Engineer: How does an antibody grip a surface where exposed aromatic rings lie among lysines, arginines and glutamates? That is the problem posed by this site on an Enterococcus YdhG-like domain-containing protein.

Target sequence: MAKKTPPIDTQAYIDQAAPEAQALLSQLAVLLRKMQPTEEKIKWGQPFFFYKERRASIAAYKEHVSVSFSEDLTPEETNQAKNLGYATGQKRVNIRFDQSIPDELLEEMIKKK

Starting Fv: VH: QVQLVQSGSEVKKPGASVTVSCKASGYIDEDSVVHWVRQAPGQGLEWIGWIILYYDETNYGQKFEDRVSMTRETSISTAYMELRSLRSDDTAVYYCLTELLVGSLEIFYWGQGTLVTVSS VL: DIQMTQSPSTLSASVGDRVTITCRASQTDVFDLAWYQQKPGKAPNILIYKTKTLMNGVPARFSGGGSGTEFTLTISGLQPDDFATYYCQQDLFGRWTFGQGTKVEIK

Co-folded model of the target and the binder:
């Protein structure tokens, strides 16, 4: 069913997402919570995970899920992601529905403070 | 720093439409959110809605949802707000503002405002 | 949507006064509350977000408080620069509602 009501928390966001995205979003949420965020909330219709001065957010799109960060990916980070087979955007790593999440890459990006 | 520059004032007749533009200079990213707020002369602030520039996602205030459309052109860092079926009580200054997160800190930048006058 | 009602609509005060503006929500929820100051001919400026957190550069004489459905903005030791209109604003999952405003005028 198409989303008309903003989700109230991360689980509500995942439940409203397309079935193809739900497993990846759940795995990302587990990973991001393991990193011990200081706050987790819905911001701009998406789950946000804050780590003092840094943040990560997750979102589902038509053919992938994304993890977004508080700063632009460096050229080195972009190349690292691409060498592992993940597309990137300005502040994000994109994970197709047929890929697994890149745990170590994502953990290192969050820890950079 | 981000600066928001809005299009110039407009004079419209009842029943017409108006589009106000909001061009950002400085850093704008995939997560940038642009809000639109208006203020009729001598009146308070009224939230119209927001658009997420990259995600092509909008959220409109209940009062406006059947008459407003928000769009954007990412290549020129510009957001647009169209209000249709104008009435005289739509006369107001229309503001855009961007909401940014730096970590957990929320930062807001406002445009200069655009006067839209609706009169016969 | 949650409605925000401010009181008073207009407040007359003198420099040095302590003034308090109240904002009431139509229902309790998990919204964030902000306070804005607006001077004639200018865009609003945010003073306080998340009920009581002062924005950088806002003088310490401004304070926010409240919970549930009742929130306050207090100015301790009113200064000439503080004569302006003040708005509360709720933010529930990105949806905003403003109070109707309180004009603080010189007595």
């Amino acid at each position: 069913m198409a989303k008309k009501t903003p989700p109230i928390d991360t689980q509500a966001y995942i439940d409203q997402a397309a079935p193809e995205a739900q497993a990846l979003l759940s795995q990302l949420a587990v990973l991001l919570r393991k990193m011990q965020p200081t706050e987790e909330k819905i911001k701009w219709g998406q789950p946000f995970f804050f780590y003092k001065e840094r943040r990560a957010s997750i979102a589902a799109y038509k053919e992938h899920v994304s993890v977004s960060f508080s700063e632009d990916l460096t050229p080195e980070e972009t190349n690292q992601a691409k060498n592992l087979g993940y597309a990137t955007g300005q502040k994000r790593v994109n994970i197709r529905f047929d890929q697994s999440i890149p745990d170590e890459l994502l953990e290192e990006m969050i820890k950079k403070k | 720093q981000v600066q928001l520059v809005q299009s110039g004032s407009e004079v419209k007749k009842p029943g017409a439409s108006v589009t106000v533009s909001c061009k950002a200079s400085g850093y704008i990213d995939e997560d940038s959110v642009v809000h639109w707020v208006r203020q009729a002369p001598g009146q308070g602030l009224e939230w119209i809605g927001w658009i997420i520039l990259y995600y092509d996602e909008t959220n409109y205030g209940q009062k406006f949802e059947d008459r407003v459309s928000m769009t954007r052109e990412t290549s020129i860092s510009t957001a647009y707000m169209e209000l249709r079926s104008l009435r005289s009580d739509d006369t107001a200054v229309y503001y855009c503002l961007t909401e940014l997160l730096v970590g957990s800190l929320e930062i807001f930048y406002w445009g200069q405002g655009t006067l839209v006058t609706v009169s016969s | 949507d949650i409605q925000m009602t401010q009181s008073p609509s207009t407040l007359s005060a003198s420099v040095g006064d302590r003034v308090t503006i109240t904002c009431r929500a139509s229902q309790t929820d998990v919204f964030d509350l902000a306070w804005y100051q607006q001077k004639p001919g200018k865009a609003p400026n945010i003073l306080i977000y998340k009920t009581k957190t002062l924005m950088n550069g806002v003088p310490a004489r401004f304070s926010g408080g409240g919970s549930g459905t009742e929130f306050t903005l207090t100015i301790s030791g009113l200064q000439p620069d503080d004569f302006a209109t003040y708005y509360c604003q709720q933010d529930l999952f990105g949806r905003w509602t403003f109070g109707q405003g309180t004009k603080v005028e010189i007595k």

Analyst: All structures and binding effects here are computed, with no experimental test behind them. HC and LC mark the antibody's heavy and light chains, and numbering is sequential along each chain. Each round is compared with the baseline, the best design so far.

Engineer: What does HC D29L do?

Analyst: It ranks lower than the start. Neither design has a reliable placement on the target, so contacts cannot explain why.

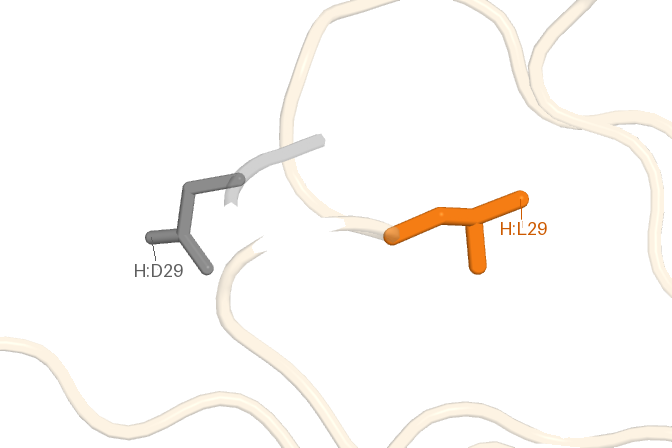
HC D29L, with the old side chain gray and the new orange; target residues, otherwise blue, are too distant to appear. These views use one predicted model apiece and draw its polar contacts as dashes; the text follows the consensus of the predictions, so the two can differ.

Engineer: And an aromatic there, HC D29Y?

Analyst: The predicted effect is negative. The placement is still uncertain, leaving no structural explanation.

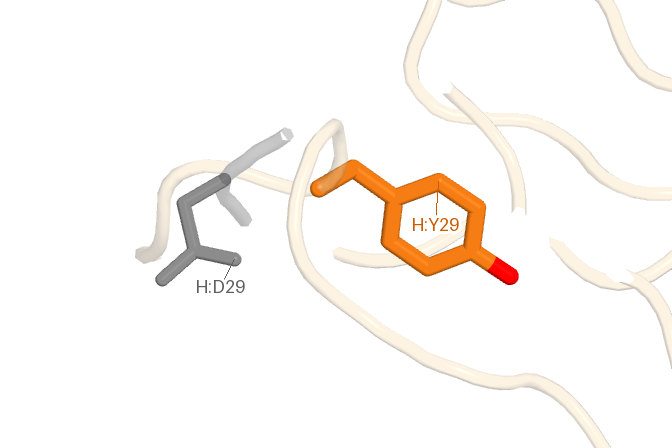
HC D29Y, with the old binder overlaid on the new pose and no target residue near enough to draw.

Engineer: What about reversing a charge with HC D31K?

Analyst: That scores below the start, again without a dependable model of the complex. The baseline stays.

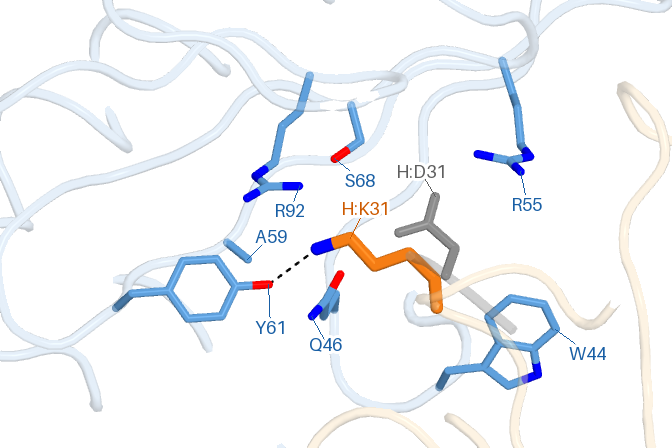
HC D31K with target residues including W44, R55, Y61 and R92.

Engineer: How does HC S32Y + LC G94D fare?

Analyst: It ranks higher and becomes the baseline. The complex now has a definable interface, where LC D94 forms a salt bridge with target K43, rests against K43 and W44, and hydrogen-bonds to the W44 backbone. HC Y32 makes no consistent target contact, but this round alone cannot divide the credit.

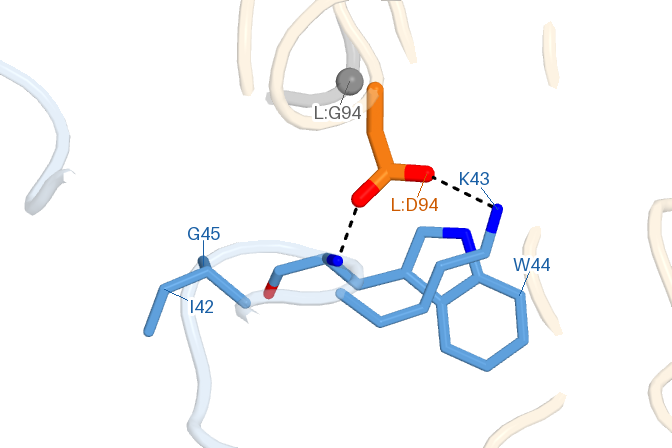
LC G94D with target I42, K43, W44 and G45.

Engineer: What happens with LC K50W?

Analyst: A predicted loss. The lysine pairs with target E39, although it sits near the like charge of target K41. Tryptophan gives up that salt bridge and only grazes K41, which suggests the pairing outweighs the repulsion.

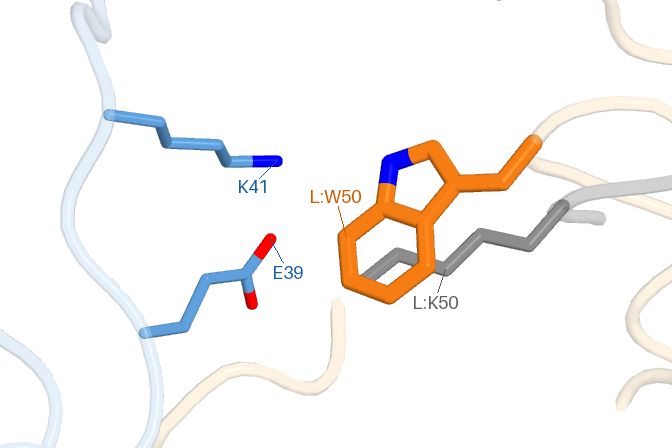
LC K50W with target E39 and K41.

Engineer: And HC S104D, in CDR-H3?

Analyst: It ranks about level, so serine stays. Where serine brushes target F50 and K52, aspartate lies against both and adds a backbone-to-backbone hydrogen bond with K52. The closer contact brings no evident benefit.

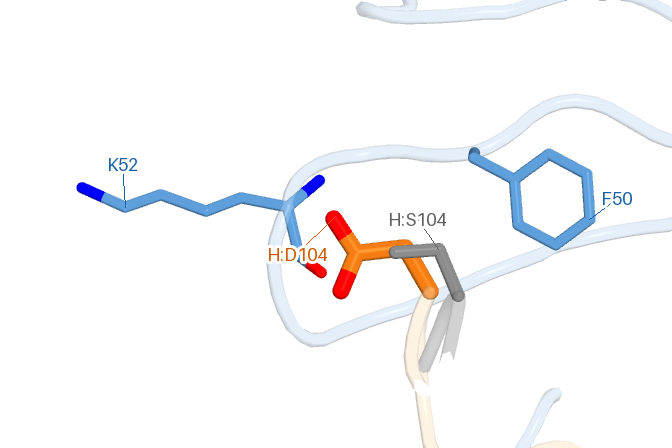
HC S104D with target F50 and K52.

Engineer: What does the reversion LC D94G show?

Analyst: It scores below the baseline. Glycine loses the salt bridge to target K43 and the hydrogen bond to the target W44 backbone. Since HC Y32 is still present, this isolates a contribution from LC D94, probably because its carboxylate can serve both a charged amine and a backbone donor.

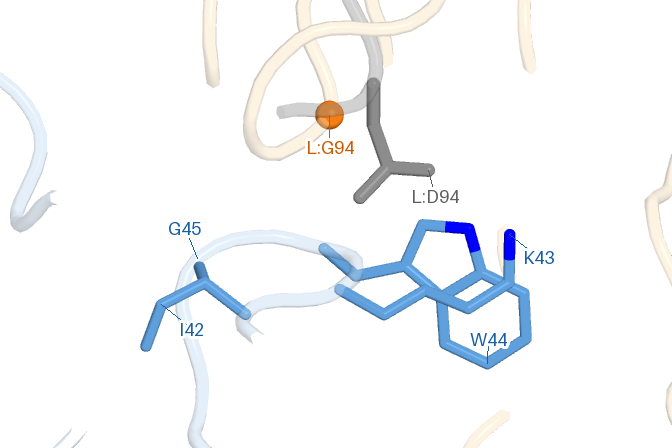
LC D94G with target I42, K43, W44 and G45.

Engineer: How about HC Y55E, in CDR-H2?

Analyst: The predicted effect is neutral, and it is not kept. Tyrosine lies against target Y61 and R92 and hydrogen-bonds to R92, whereas glutamate touches and hydrogen-bonds to Y61. HC S104 gains contact with target E53 while CDR-H1 loses contacts with target D72, Q90 and K91, so the changes may cancel.

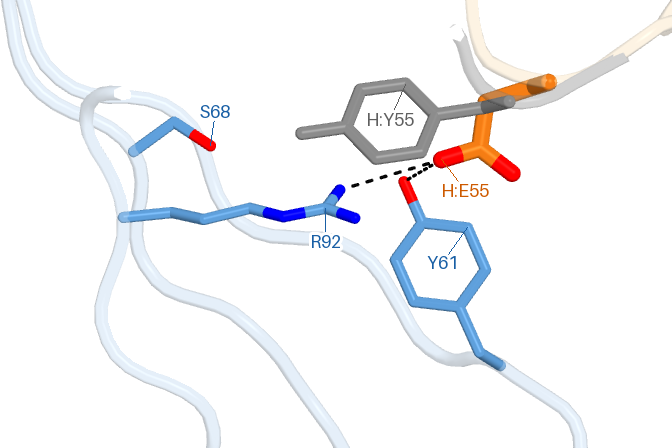
HC Y55E with target Y61, S68 and R92.

Engineer: And HC I52Y, in the same loop?

Analyst: A predicted gain, giving a new baseline. Isoleucine hardly reaches target W44, while tyrosine fits against W44 and Q46 and hydrogen-bonds to Q46. The longer, polar-tipped side chain plausibly fills this space better. HC Y54 also meets target Y61, although HC Y55 lets go of target R92 and LC D32 loses its salt bridge to target K41.

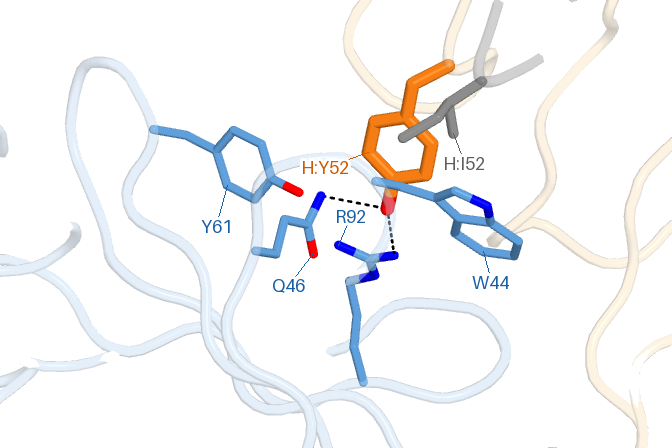
HC I52Y with target W44, Q46, Y61 and R92.

Engineer: What comes of HC Y55K?

Analyst: It scores above the baseline and is carried forward. Lysine still lies against target Y61 but lacks the tyrosine's hydrogen bond to the target K62 backbone, so local contacts do not explain the gain. The benefit may be indirect: HC D31 gains a salt bridge with target R55, and HC S104 a backbone hydrogen bond with target E53, while CDR-H1 sheds some packing against target Q90 and K91.

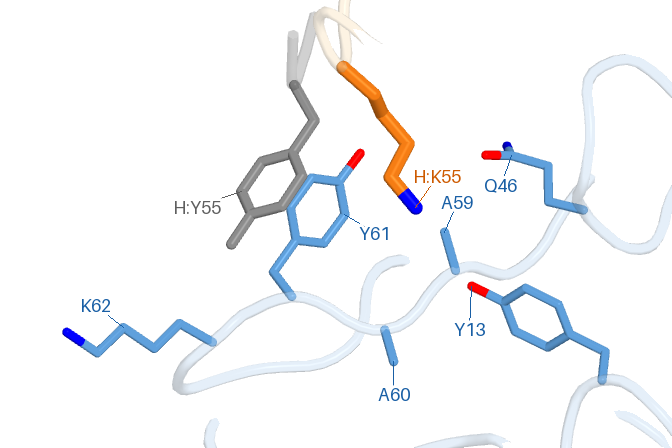
HC Y55K with target residues including Q46, Y61 and K62.

Engineer: Back in CDR-H1, what does HC D29W do?

Analyst: It ranks lower. In this baseline the aspartate forms a salt bridge with target K91, which tryptophan trades for contact with target Q90. HC E106 also loses its packing against target K43. Bulk seems a poor replacement for the charge pair.

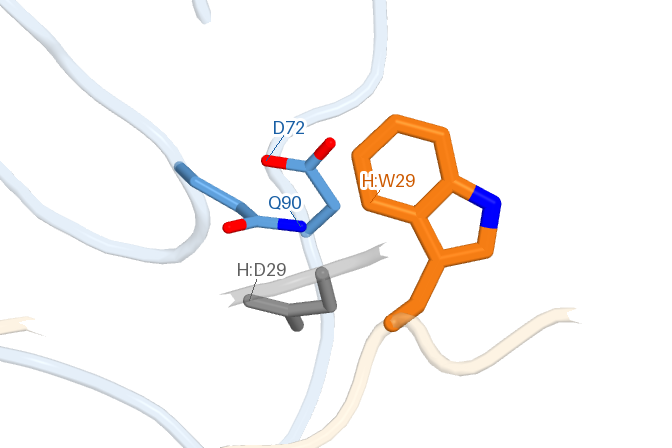
HC D29W, with the old binder overlaid on the new pose, beside target D72 and Q90.

Engineer: And HC L101E, in CDR-H3?

Analyst: The predicted effect is negative. Leucine nestles against target K43, W44 and F48. Glutamate still touches both rings and forms salt bridges with target K43 and R55, but HC S104 loses contacts with target F50 and K52, and HC E106 its packing against K43. Stripping water from a carboxylate beside aromatic rings may cost more than the new pairs repay.

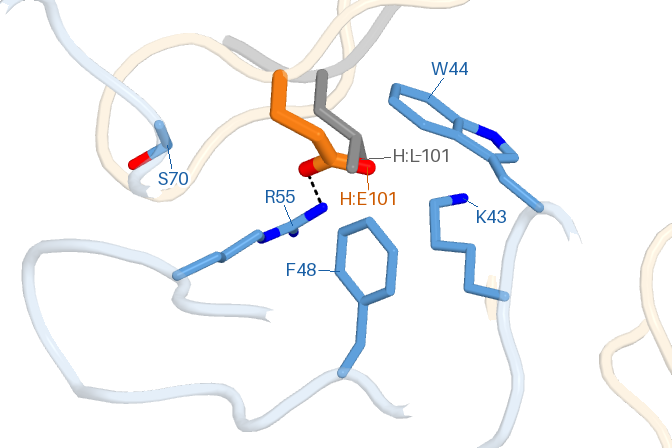
HC L101E with target K43, W44, F48, R55 and S70.

Engineer: What about HC Y54A + HC S104N?

Analyst: Together they score below the baseline. Alanine removes the ring that lies against target Y61 and R92, leaving a faint touch on Y61. Asparagine keeps the serine's contacts with target F50 and K52 but loses those with E53. Either substitution could be responsible.

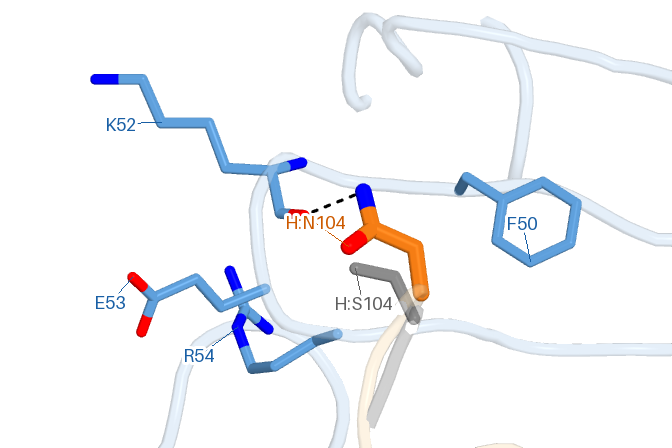
HC S104N with target F50, K52, E53 and R54.

Engineer: And HC D29S + HC S104N?

Analyst: That pair gives a predicted loss. HC S29 only skims target Q90 and K91, without the salt bridge. HC N104 touches target F50 and E53 and hydrogen-bonds to the Y51 and K52 backbone, but the backbone bond with E53 goes. New CDR-H1 hydrogen bonds to target D72 and Q90 apparently do not compensate, and neither substitution is isolated.

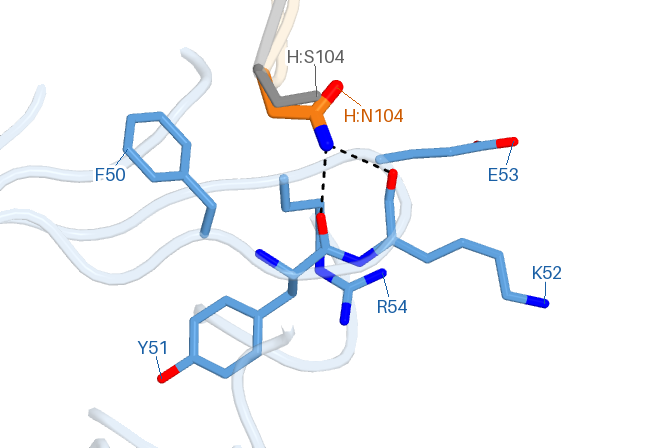
HC S104N with target F50, Y51, K52, E53 and R54.

Engineer: How does a shorter acid fare, HC E30D?

Analyst: The ranking is essentially unchanged, and the baseline stands. Glutamate scarcely meets target Q90, while aspartate hydrogen-bonds to it through its own backbone, a bond that needs no particular side chain.

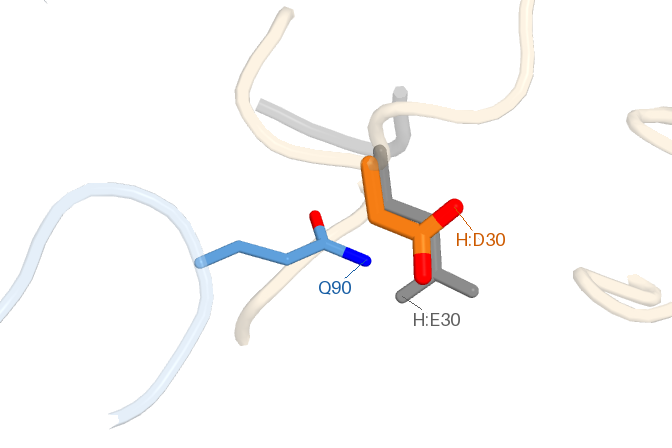
HC E30D with target Q90.

Engineer: Which design ranks highest overall?

Analyst: The one carrying HC S32Y + HC I52Y + HC Y55K + LC G94D. It ranks far above the start, with a confidently predicted interface.

Its sequence: VH: QVQLVQSGSEVKKPGASVTVSCKASGYIDEDYVVHWVRQAPGQGLEWIGWIYLYKDETNYGQKFEDRVSMTRETSISTAYMELRSLRSDDTAVYYCLTELLVGSLEIFYWGQGTLVTVSS VL: DIQMTQSPSTLSASVGDRVTITCRASQTDVFDLAWYQQKPGKAPNILIYKTKTLMNGVPARFSGGGSGTEFTLTISGLQPDDFATYYCQQDLFDRWTFGQGTKVEIK

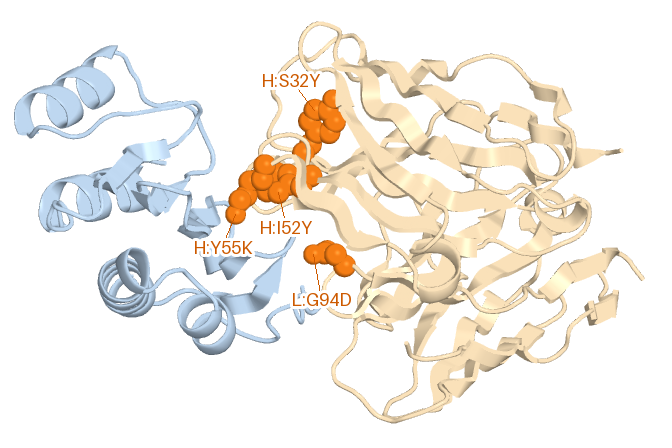
The whole final complex, with the target pale blue, the binder pale orange and side chains that differ from the start as orange spheres.

Engineer: So what does this target want from a binder?

Analyst: The predictions favor a hydrophobic core bordered by matched charges. HC V33, W50, Y52 and L101 gather around target W44, with tyrosine preferred to isoleucine at HC 52 and leucine to glutamate at HC 101. HC Y54 and K55 cover target Y61, and the small HC S104 bonds to the backbone at target K52 and E53.

Acids meet the basic residues: LC D94, HC E99 and HC E106 pair with target K43, HC D31 with target R55 and R92, and HC D29 with target K91. LC K50 supplies the positive partner for target E39. The predictions disfavor trading salt bridges for bulk or putting charge at HC 101, and extra modelled contacts alone do not ensure a higher rank.